A tryptophan in a surface loop is the landmark of this site on the nucleoside-diphosphate-sugar pyrophosphorylase family protein of Halogeometricum borinquense. A histidine and a proline follow it in the loop, and nearby strands present a largely hydrophobic patch with a tyrosine and a glutamate. The binder is a nanobody (VHH). All structures here are computer models, and the effects on binding are predicted from them, not measured.

Target sequence: MNQIHFWELQICSIHSTRTYTISESYTGWGTAGFPVKDEHGNKRLLTASHLWENKACQSKTGETATQYNQDFGTVAESHTSADFVLLEKTNGSIDLSQEISEEDSTQLVSGWHPKDAVSELVAERRDVRKMGVTTGQTTGTITGMEKTISGDCNDLDGHGIIVDGIDVGKGDSGGPIYRIETIGGVNYAVLAAHTTHFIGSGEQETCTPGDERSIGSSAAGHAWYHKDSEYNLIL

Starting nanobody: DVQLVESGGGLVQPGGSLRLSCAASESISRYPVMAWYRQGPGEQRELVAVITSGGRANYADSVKGRFTISRDNAKNMVYLLMSNLRPEDTAVYYCNRFSGGPWGQGTQVTVSS

In silico complex, binder last:
């Protein structure tokens, strides 16, 4: 009579996809969103504003960011209600790319979904992907747009995108929400939002002893079409 | 939002050629990819060709080898050169920034003997 006891595989991966772990004693950690140019043509890295937890609703301008315990740069612009900052890179050893690094591939970013295109995606209940350092590349259904998200100061100005049925966790914030379009065997990523919130289930995932991360099954993000129309960000 | 105006469509015999043009109301250099789509009667809009800002093009299998997309960022123009046209190429053709709307009125291409 054989008894087999298996511990479940502890599946928790920290994925790096052009990601920059933002960690300081007074800061959170998250996912690098995407390189952009501001309205003046300056190169910036977009990520979530709420990652600087010690600053709550205050401007994050001048705050620092690190990657793998090395300096990355500083916050040049802070947009708390839309939940994003634009980082100036001051570390010459770090390169930015226009690609999303998925586990087995890289995806060239080709643009973003305008508002009418997002409306079609929602009406058709289309799939979207998310990339983040905690849960990696996950997929869900885009089910809402133009949403005000409950929270302190990052309600997304009423331009929140909702994704249901998606694995998402603490640390995925700042990362892209996107679709893949394929033509002639070539994949192109088209941005929808950056991840800002998730609706927790009360569940946690243990990556390693002492590294517990809240997870959920619904995500919110700030729409790229609003970044385009209000802030004139250039890819 | 950018406004896109398509032109150059018409009636053509099988095997013929047409050159479609797309005029943009603002600089297209900010869009990494521009595209042509088409929609036949009673059909869904389908992607036909894309071109990156660096000039790299990709095509749907149904038009590969017959269609050529190009872009002129300085003139804010996108083009689709169509050759060896077939009746199944009959559609309204739309220029777009490769992510759905907004859509122009399009330009009708009819291939008929």
């Amino acid at each position: 009579m054989n008894q087999i006891h298996f511990w479940e595989l502890q599946i928790c991966s920290i994925h790096s996809t052009r990601t920059y772990t933002i960690s300081e004693s007074y800061t959170g950690w998250g996912t690098a969103g995407f390189p952009v140019k501001d309205e003046h043509g300056n190169k910036r890295l977009l990520t979530a504003s709420h990652l600087w937890e010690n600053k709550a609703c205050q401007s994050k301008t001048g705050e620092t960011a690190t990657q793998y315990n090395q300096d990355f740069g500083t916050v040049a612009e802070s947009h708390t209600s839309a939940d994003f900052v634009l980082l100036e890179k001051t570390n010459g050893s770090i390169d930015l790319s226009q690609e999303i690094s998925e586990e087995d591939s890289t995806q060239l970013v080709s643009g973003w979904h305008p508002k009418d295109a997002v409306s079609e995606l929602v009406a058709e209940r289309r799939d979207v992907r998310k990339m983040g350092v905690t849960t990696g590349q996950t997929t869900g259904t885009i089910t809402g747009m133009e949403k005000t998200i409950s929270g302190d100061c990052n309600d997304l100005d009423g331009h929140g995108i909702i994704v249901d049925g998606i694995d998402v966790g603490k640390g995925d914030s700042g990362g892209p929400i996107y679709r893949i379009e394929t033509i002639g065997g070539v994949n192109y990523a088209v941005l929808a939002a950056h991840t800002t919130h998730f609706i927790g289930s009360g569940e946690q995932e243990t990556c390693t002893p002492g590294d517990e991360r809240s997870i959920g099954s619904s995500a919110a993000g700030h729409a790229w079409y609003h970044k385009d129309s209000e802030y004139n960000l250039i890819l | 939002d950018v406004q896109l105006v398509e032109s150059g469509g018409g009636l053509v015999q099988p095997g013929g050629s047409l050159r479609l043009s797309c005029a943009a109301s603002e600089s297209i250099s900010r869009y990494p990819v521009m595209a042509w789509y088409r929609q036949g009667p009673g059909e869904q809009r389908e992607l036909v060709a894309v071109i990156t800002s660096g000039g790299r093009a990709n095509y749907a299998d149904s038009v590969k080898g017959r269609f050529t997309i190009s872009r002129d960022n300085a003139k804010n123009m996108v083009y689709l050169l169509m050759s060896n046209l077939r009746p199944e190429d009959t559609a309204v053709y739309y220029c777009n920034r490769f992510s759905g709307g907004p859509w122009g009125q399009g330009t009708q291409v009819t291939v008929s003997s």

Numbering runs sequentially along each chain and follows no antibody scheme. In the starting model, the binder's CDR1 lies against target Ser110 and the landmark Trp112, and its Arg30 forms a salt bridge with target Asp228. CDR2 covers target Ile183, Val186 and Tyr188, while CDR3 reaches from the strands to target Pro114. Each design is compared with the running best, initially the starting nanobody.

## Design 1: P32F

Phenylalanine replaces Pro32, a CDR1 residue that rests against target Ser110. The substitution is predicted to be deleterious. The variant cannot be placed on the target with confidence, so its contacts are unknown. The aromatic ring may be too large, or CDR1 may need the backbone restraint of proline.

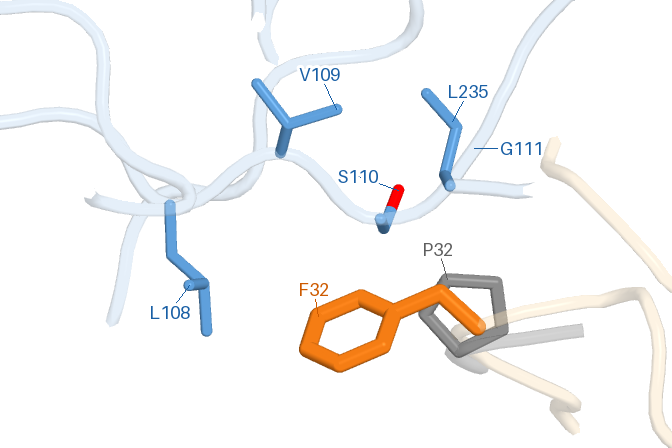
P32F, with the old side chain in gray, the new one in orange, and target residues including Ser110, Gly111 and Leu235 in blue. Throughout, dashed lines are the polar contacts of just the one model drawn; some don't hold up in repeat predictions, and the text doesn't count them.

## Design 2: S99G

Ser99 in CDR3 only grazes target Trp112, His113, Pro114 and Ala117, and glycine removes its side chain. This change is computed to be favorable, and the design becomes the running best. The backbone of Gly99 now hydrogen-bonds to target His113, and binder Tyr59 gains a main-chain hydrogen bond with target Gly184. Glycine's small size and flexibility probably let CDR3 settle closer to the target loop.

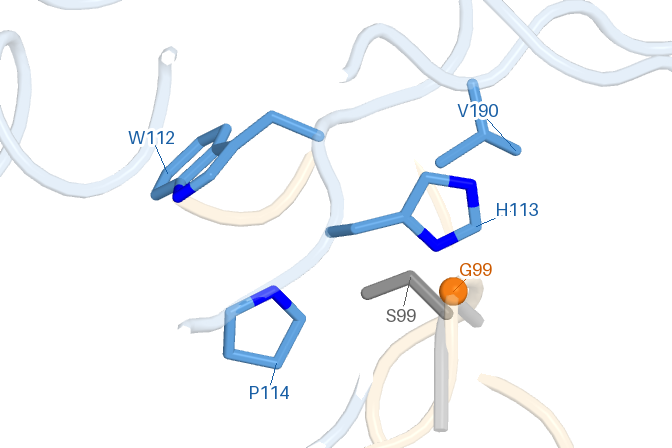
S99G beside target Trp112, His113, Pro114 and Val190.

## Design 3: P32S

With Gly99 in place, binder Pro32, which contacts target Ser110, becomes serine. The change is predicted to be strongly harmful, and no reliable binding geometry emerges. Since serine is small, excess bulk cannot be the whole explanation at this position. Loss of the proline ring, which restricts the shape of the loop, would account for both replacements.

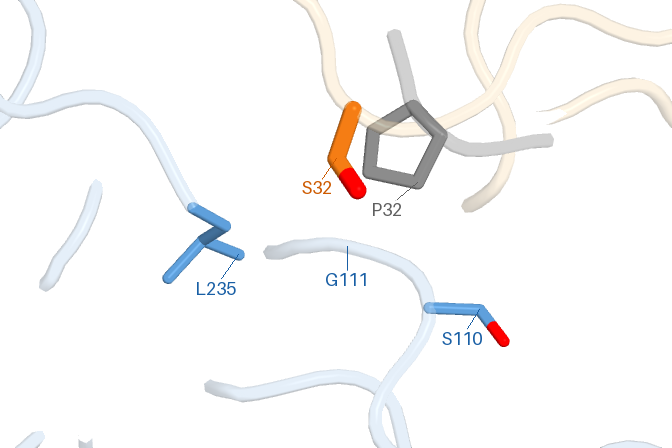
P32S near target Ser110, Gly111 and Leu235.

## Design 4: Y59S

Serine replaces Tyr59 of CDR2, whose backbone pairs with that of target Gly184. The result is computed to be unfavorable. Ser59 keeps the same hydrogen bond, so the contacts do not explain the loss. The tyrosine ring may help support the nanobody's own fold.

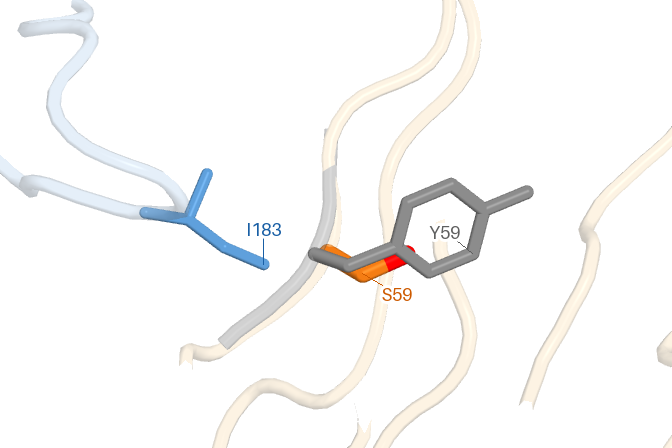
Y59S shown with target Ile183.

## Design 5: F98D

Phe98 of CDR3 lies against target Ser110, Glu181, Tyr188 and Val190. Exchanging it for aspartate is predicted to be highly deleterious. The resulting complex is too uncertain to interpret, but the chemistry suggests a cause: aspartate gives up hydrophobic packing and would bring a negative charge close to target Glu181.

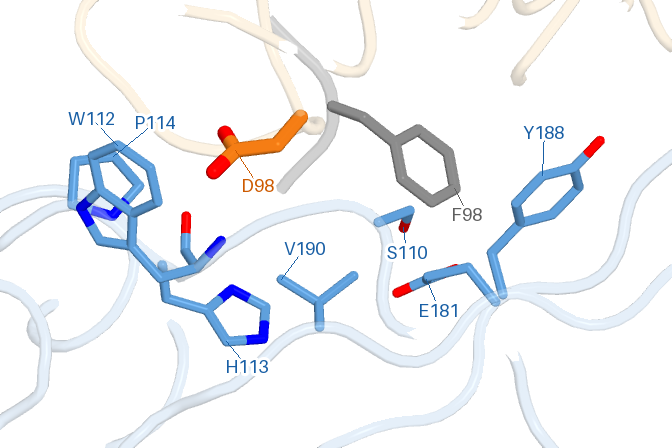
F98D laid onto the earlier design's pose, among target residues including Ser110, Glu181, Tyr188 and Val190.

## Design 6: G100L

Leucine is introduced at Gly100, a CDR3 residue in glancing contact with target Pro114 and Ala117. The substitution is computed to be very unfavorable, and the nanobody's placement becomes uncertain. A branched side chain may crowd the target helix bearing Ala117, or CDR3 may need a backbone conformation that suits glycine.

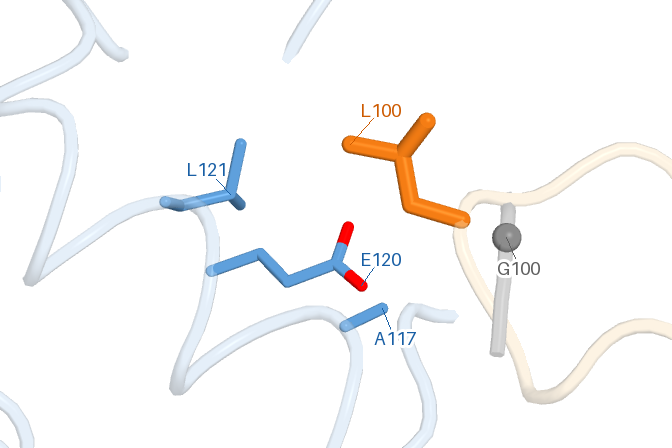
G100L next to target Ala117, Glu120 and Leu121.

## Design 7: P32H

Histidine takes the place of binder Pro32, the neighbor of target Ser110. This is predicted to be severely harmful, and it yields no trustworthy model of the complex. Hydrophobic, small polar and larger polar replacements all fall short, which points to a need for proline's particular shape and rigidity.

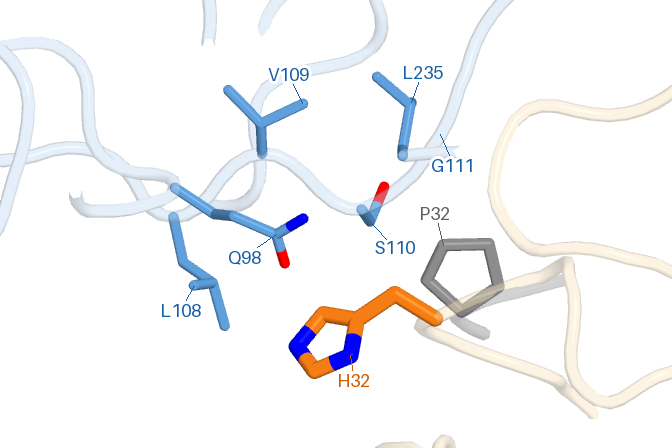
P32H with target residues including Leu108, Val109, Ser110 and Leu235.

## Design 8: G99D

Binder Gly99, whose backbone hydrogen-bonds to target His113, is changed to aspartate. The effect is predicted to be strongly deleterious. No dependable arrangement of the two proteins is found. A carboxylate here would probably have to shed water and squeeze against the target loop, disturbing the close approach of the backbone.

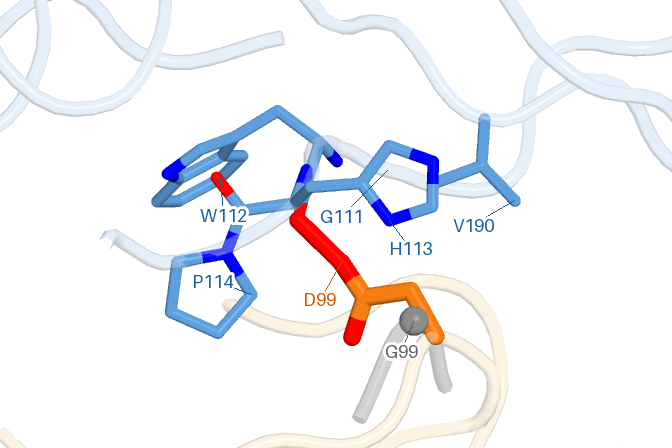
G99D beside target Gly111, Trp112, His113, Pro114 and Val190.

## Design 9: G99L

The same glycine, the binder's link to target His113, now becomes leucine. The substitution is computed to be highly unfavorable, and the binding mode is left unresolved. A hydrophobic side chain fares poorly just as a charged one does, so lack of room is a likelier explanation than charge alone.

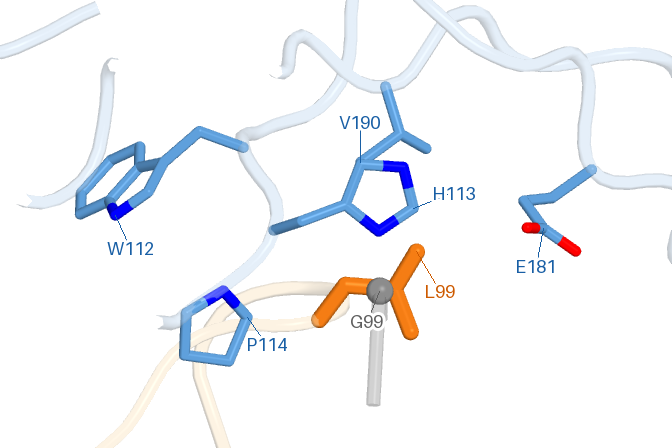
G99L among target Trp112, His113, Pro114, Glu181 and Val190.

## Design 10: R97F

Arg97 in CDR3 leans on target Pro114. Replacing it with phenylalanine is predicted to be harmful. Phe97 still meets that proline, and aromatic rings often pair well with proline, so this contact does not account for the result. Arginine's flexibility, or its positive charge on an acidic target, may be what is missed.

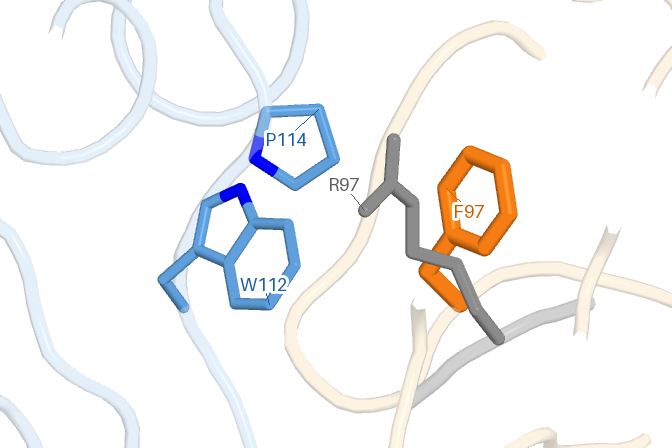
R97F with target Trp112 and Pro114.

## Design 11: R97Y

Tyrosine, an aromatic residue with a polar hydroxyl, replaces binder Arg97 against target Pro114. The change is computed to be unfavorable. Tyr97 retains the proline contact, but the main-chain bond between binder Tyr59 and target Gly184 disappears, hinting at a shift of the nanobody. Phenylalanine falls short without breaking that bond, so the shared cause is more plausibly the removal of arginine.

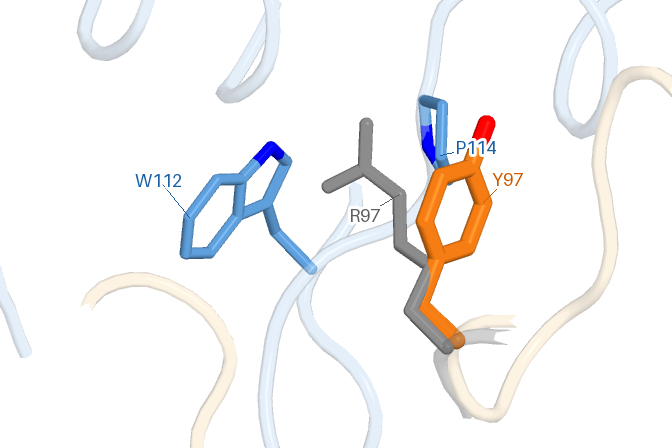
R97Y with target Trp112 and Pro114.

## Design 12: G99A

Alanine adds a single methyl group to binder Gly99, the hydrogen-bond partner of target His113. The addition is predicted to be deleterious, though less so than aspartate or leucine. The hydrogen bond is lost, and Ala99 merely brushes target Trp112, His113, Pro114, Ala117 and Val190, much as the original serine brushes this region. New packing between binder Pro32 and target Leu235 does not compensate. Even a methyl group appears to hold the backbone away from its partner.

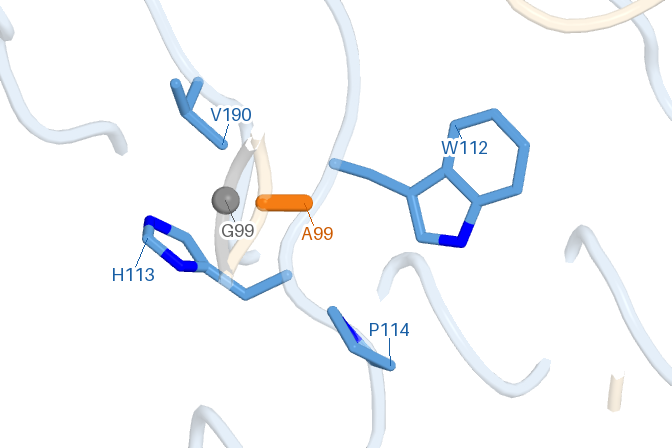
G99A near target Trp112, His113, Pro114 and Val190.

## Design 13: N58E

Asn58 of CDR2 sits against target Val186 and hydrogen-bonds to target Tyr188. Glutamate in its place is predicted to be very harmful, and the modelled interface is no longer reliable. Glutamate is longer, carries a negative charge and lacks the amide's hydrogen-bond donor, any of which could spoil the fit against these strands.

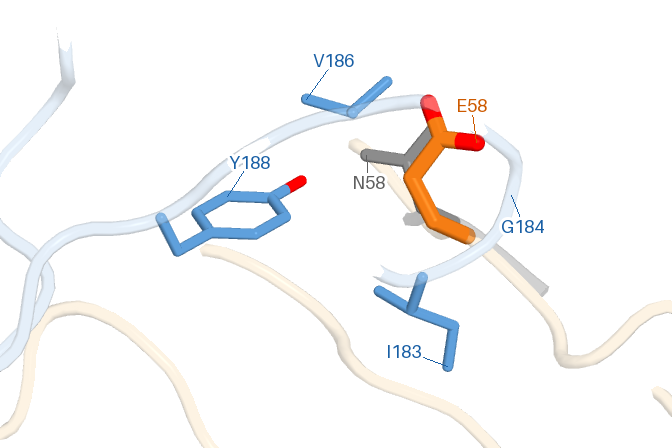
N58E beside target Ile183, Gly184, Val186 and Tyr188.

## Design 14: F98L

Leucine replaces binder Phe98, which contacts target Ser110, Glu181, Tyr188 and Val190. The substitution is predicted to be strongly beneficial and joins S99G in the running best. Leu98 keeps the packing against target Glu181, Tyr188 and Val190 but no longer packs against Ser110. With no new partner to explain it, the gain may reflect a better fit. Leucine preserves the hydrophobic character that aspartate lacks and is perhaps easier to accommodate than a rigid ring.

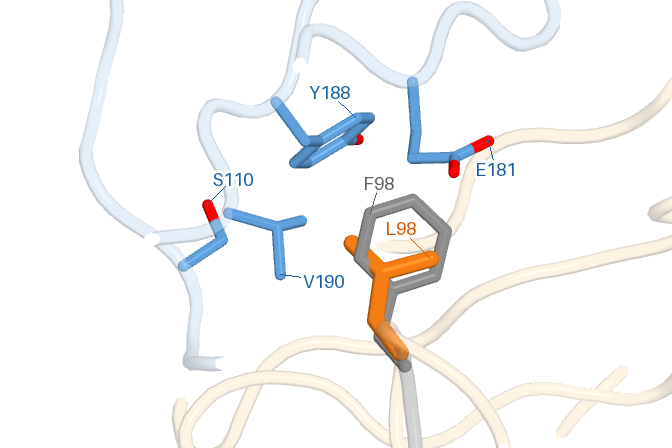
F98L among target Ser110, Glu181, Tyr188 and Val190.

## Design 15: Y31R

Tyr31 of CDR1, which lies against target Trp112, is changed to arginine. The exchange is computed to be unfavorable and is not kept. Arg31 still contacts the tryptophan, and binder Arg30 gains a hydrogen bond to the backbone of target Leu233, so the contacts offer no clear explanation. An aromatic ring may simply suit the tryptophan better than a flexible, charged chain.

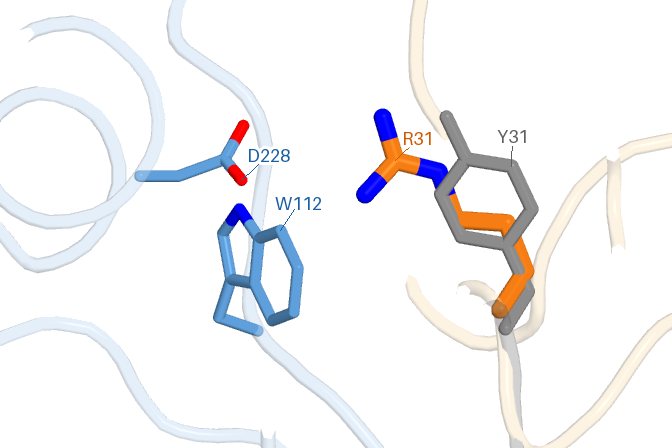
Y31R with target Trp112 and Asp228.

## The resulting design and the preferences of the site

The best design overall is F98L+S99G, a combination predicted to be strongly beneficial relative to the starting nanobody. Its interface is modelled with confidence.

Final sequence: DVQLVESGGGLVQPGGSLRLSCAASESISRYPVMAWYRQGPGEQRELVAVITSGGRANYADSVKGRFTISRDNAKNMVYLLMSNLRPEDTAVYYCNRLGGGPWGQGTQVTVSS

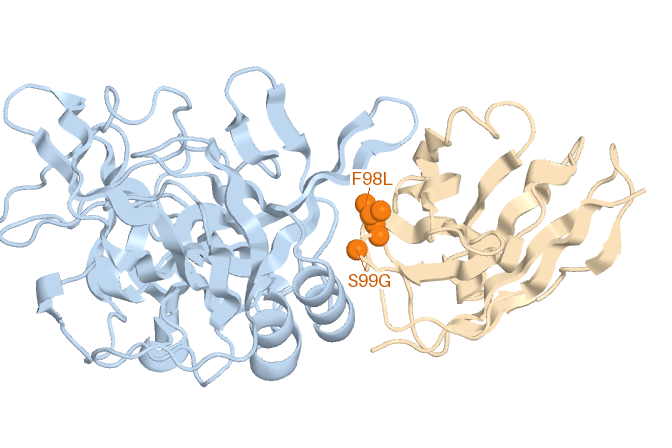
The whole final complex, with the target in pale blue, the binder in pale orange and the F98L+S99G positions as orange spheres.

The predictions favor a binder whose CDR3 fits closely between the target's tryptophan loop and its strands. Binder position 98 is best served by a medium-sized hydrophobic side chain, leucine, against target Glu181, Tyr188 and Val190. Position 99 favors glycine, whose backbone reaches target His113. On either side, the preferred binder residues are Gly100 and Arg97, the latter resting on target Trp112 and Pro114 in the final model.

In CDR1, the predictions favor aromatic Tyr31 on target Trp112 and rigid Pro32 on target Ser110. In CDR2, they favor the neutral amide of Asn58, bonded to target Tyr188, and the retention of Tyr59. The salt bridge from binder Arg30 to target Asp228 and the packing of binder Leu47, Val50 and Ala60 around target Ile183 also form part of the modelled interface, although no substitution tests them.

The changes predicted to be most harmful are acidic residues at binder positions 58, 98 and 99, leucine in place of Gly99 or Gly100, and serine or histidine in place of Pro32. Among the substitutions examined, added bulk never helps, and both predicted gains come from making a CDR3 residue smaller.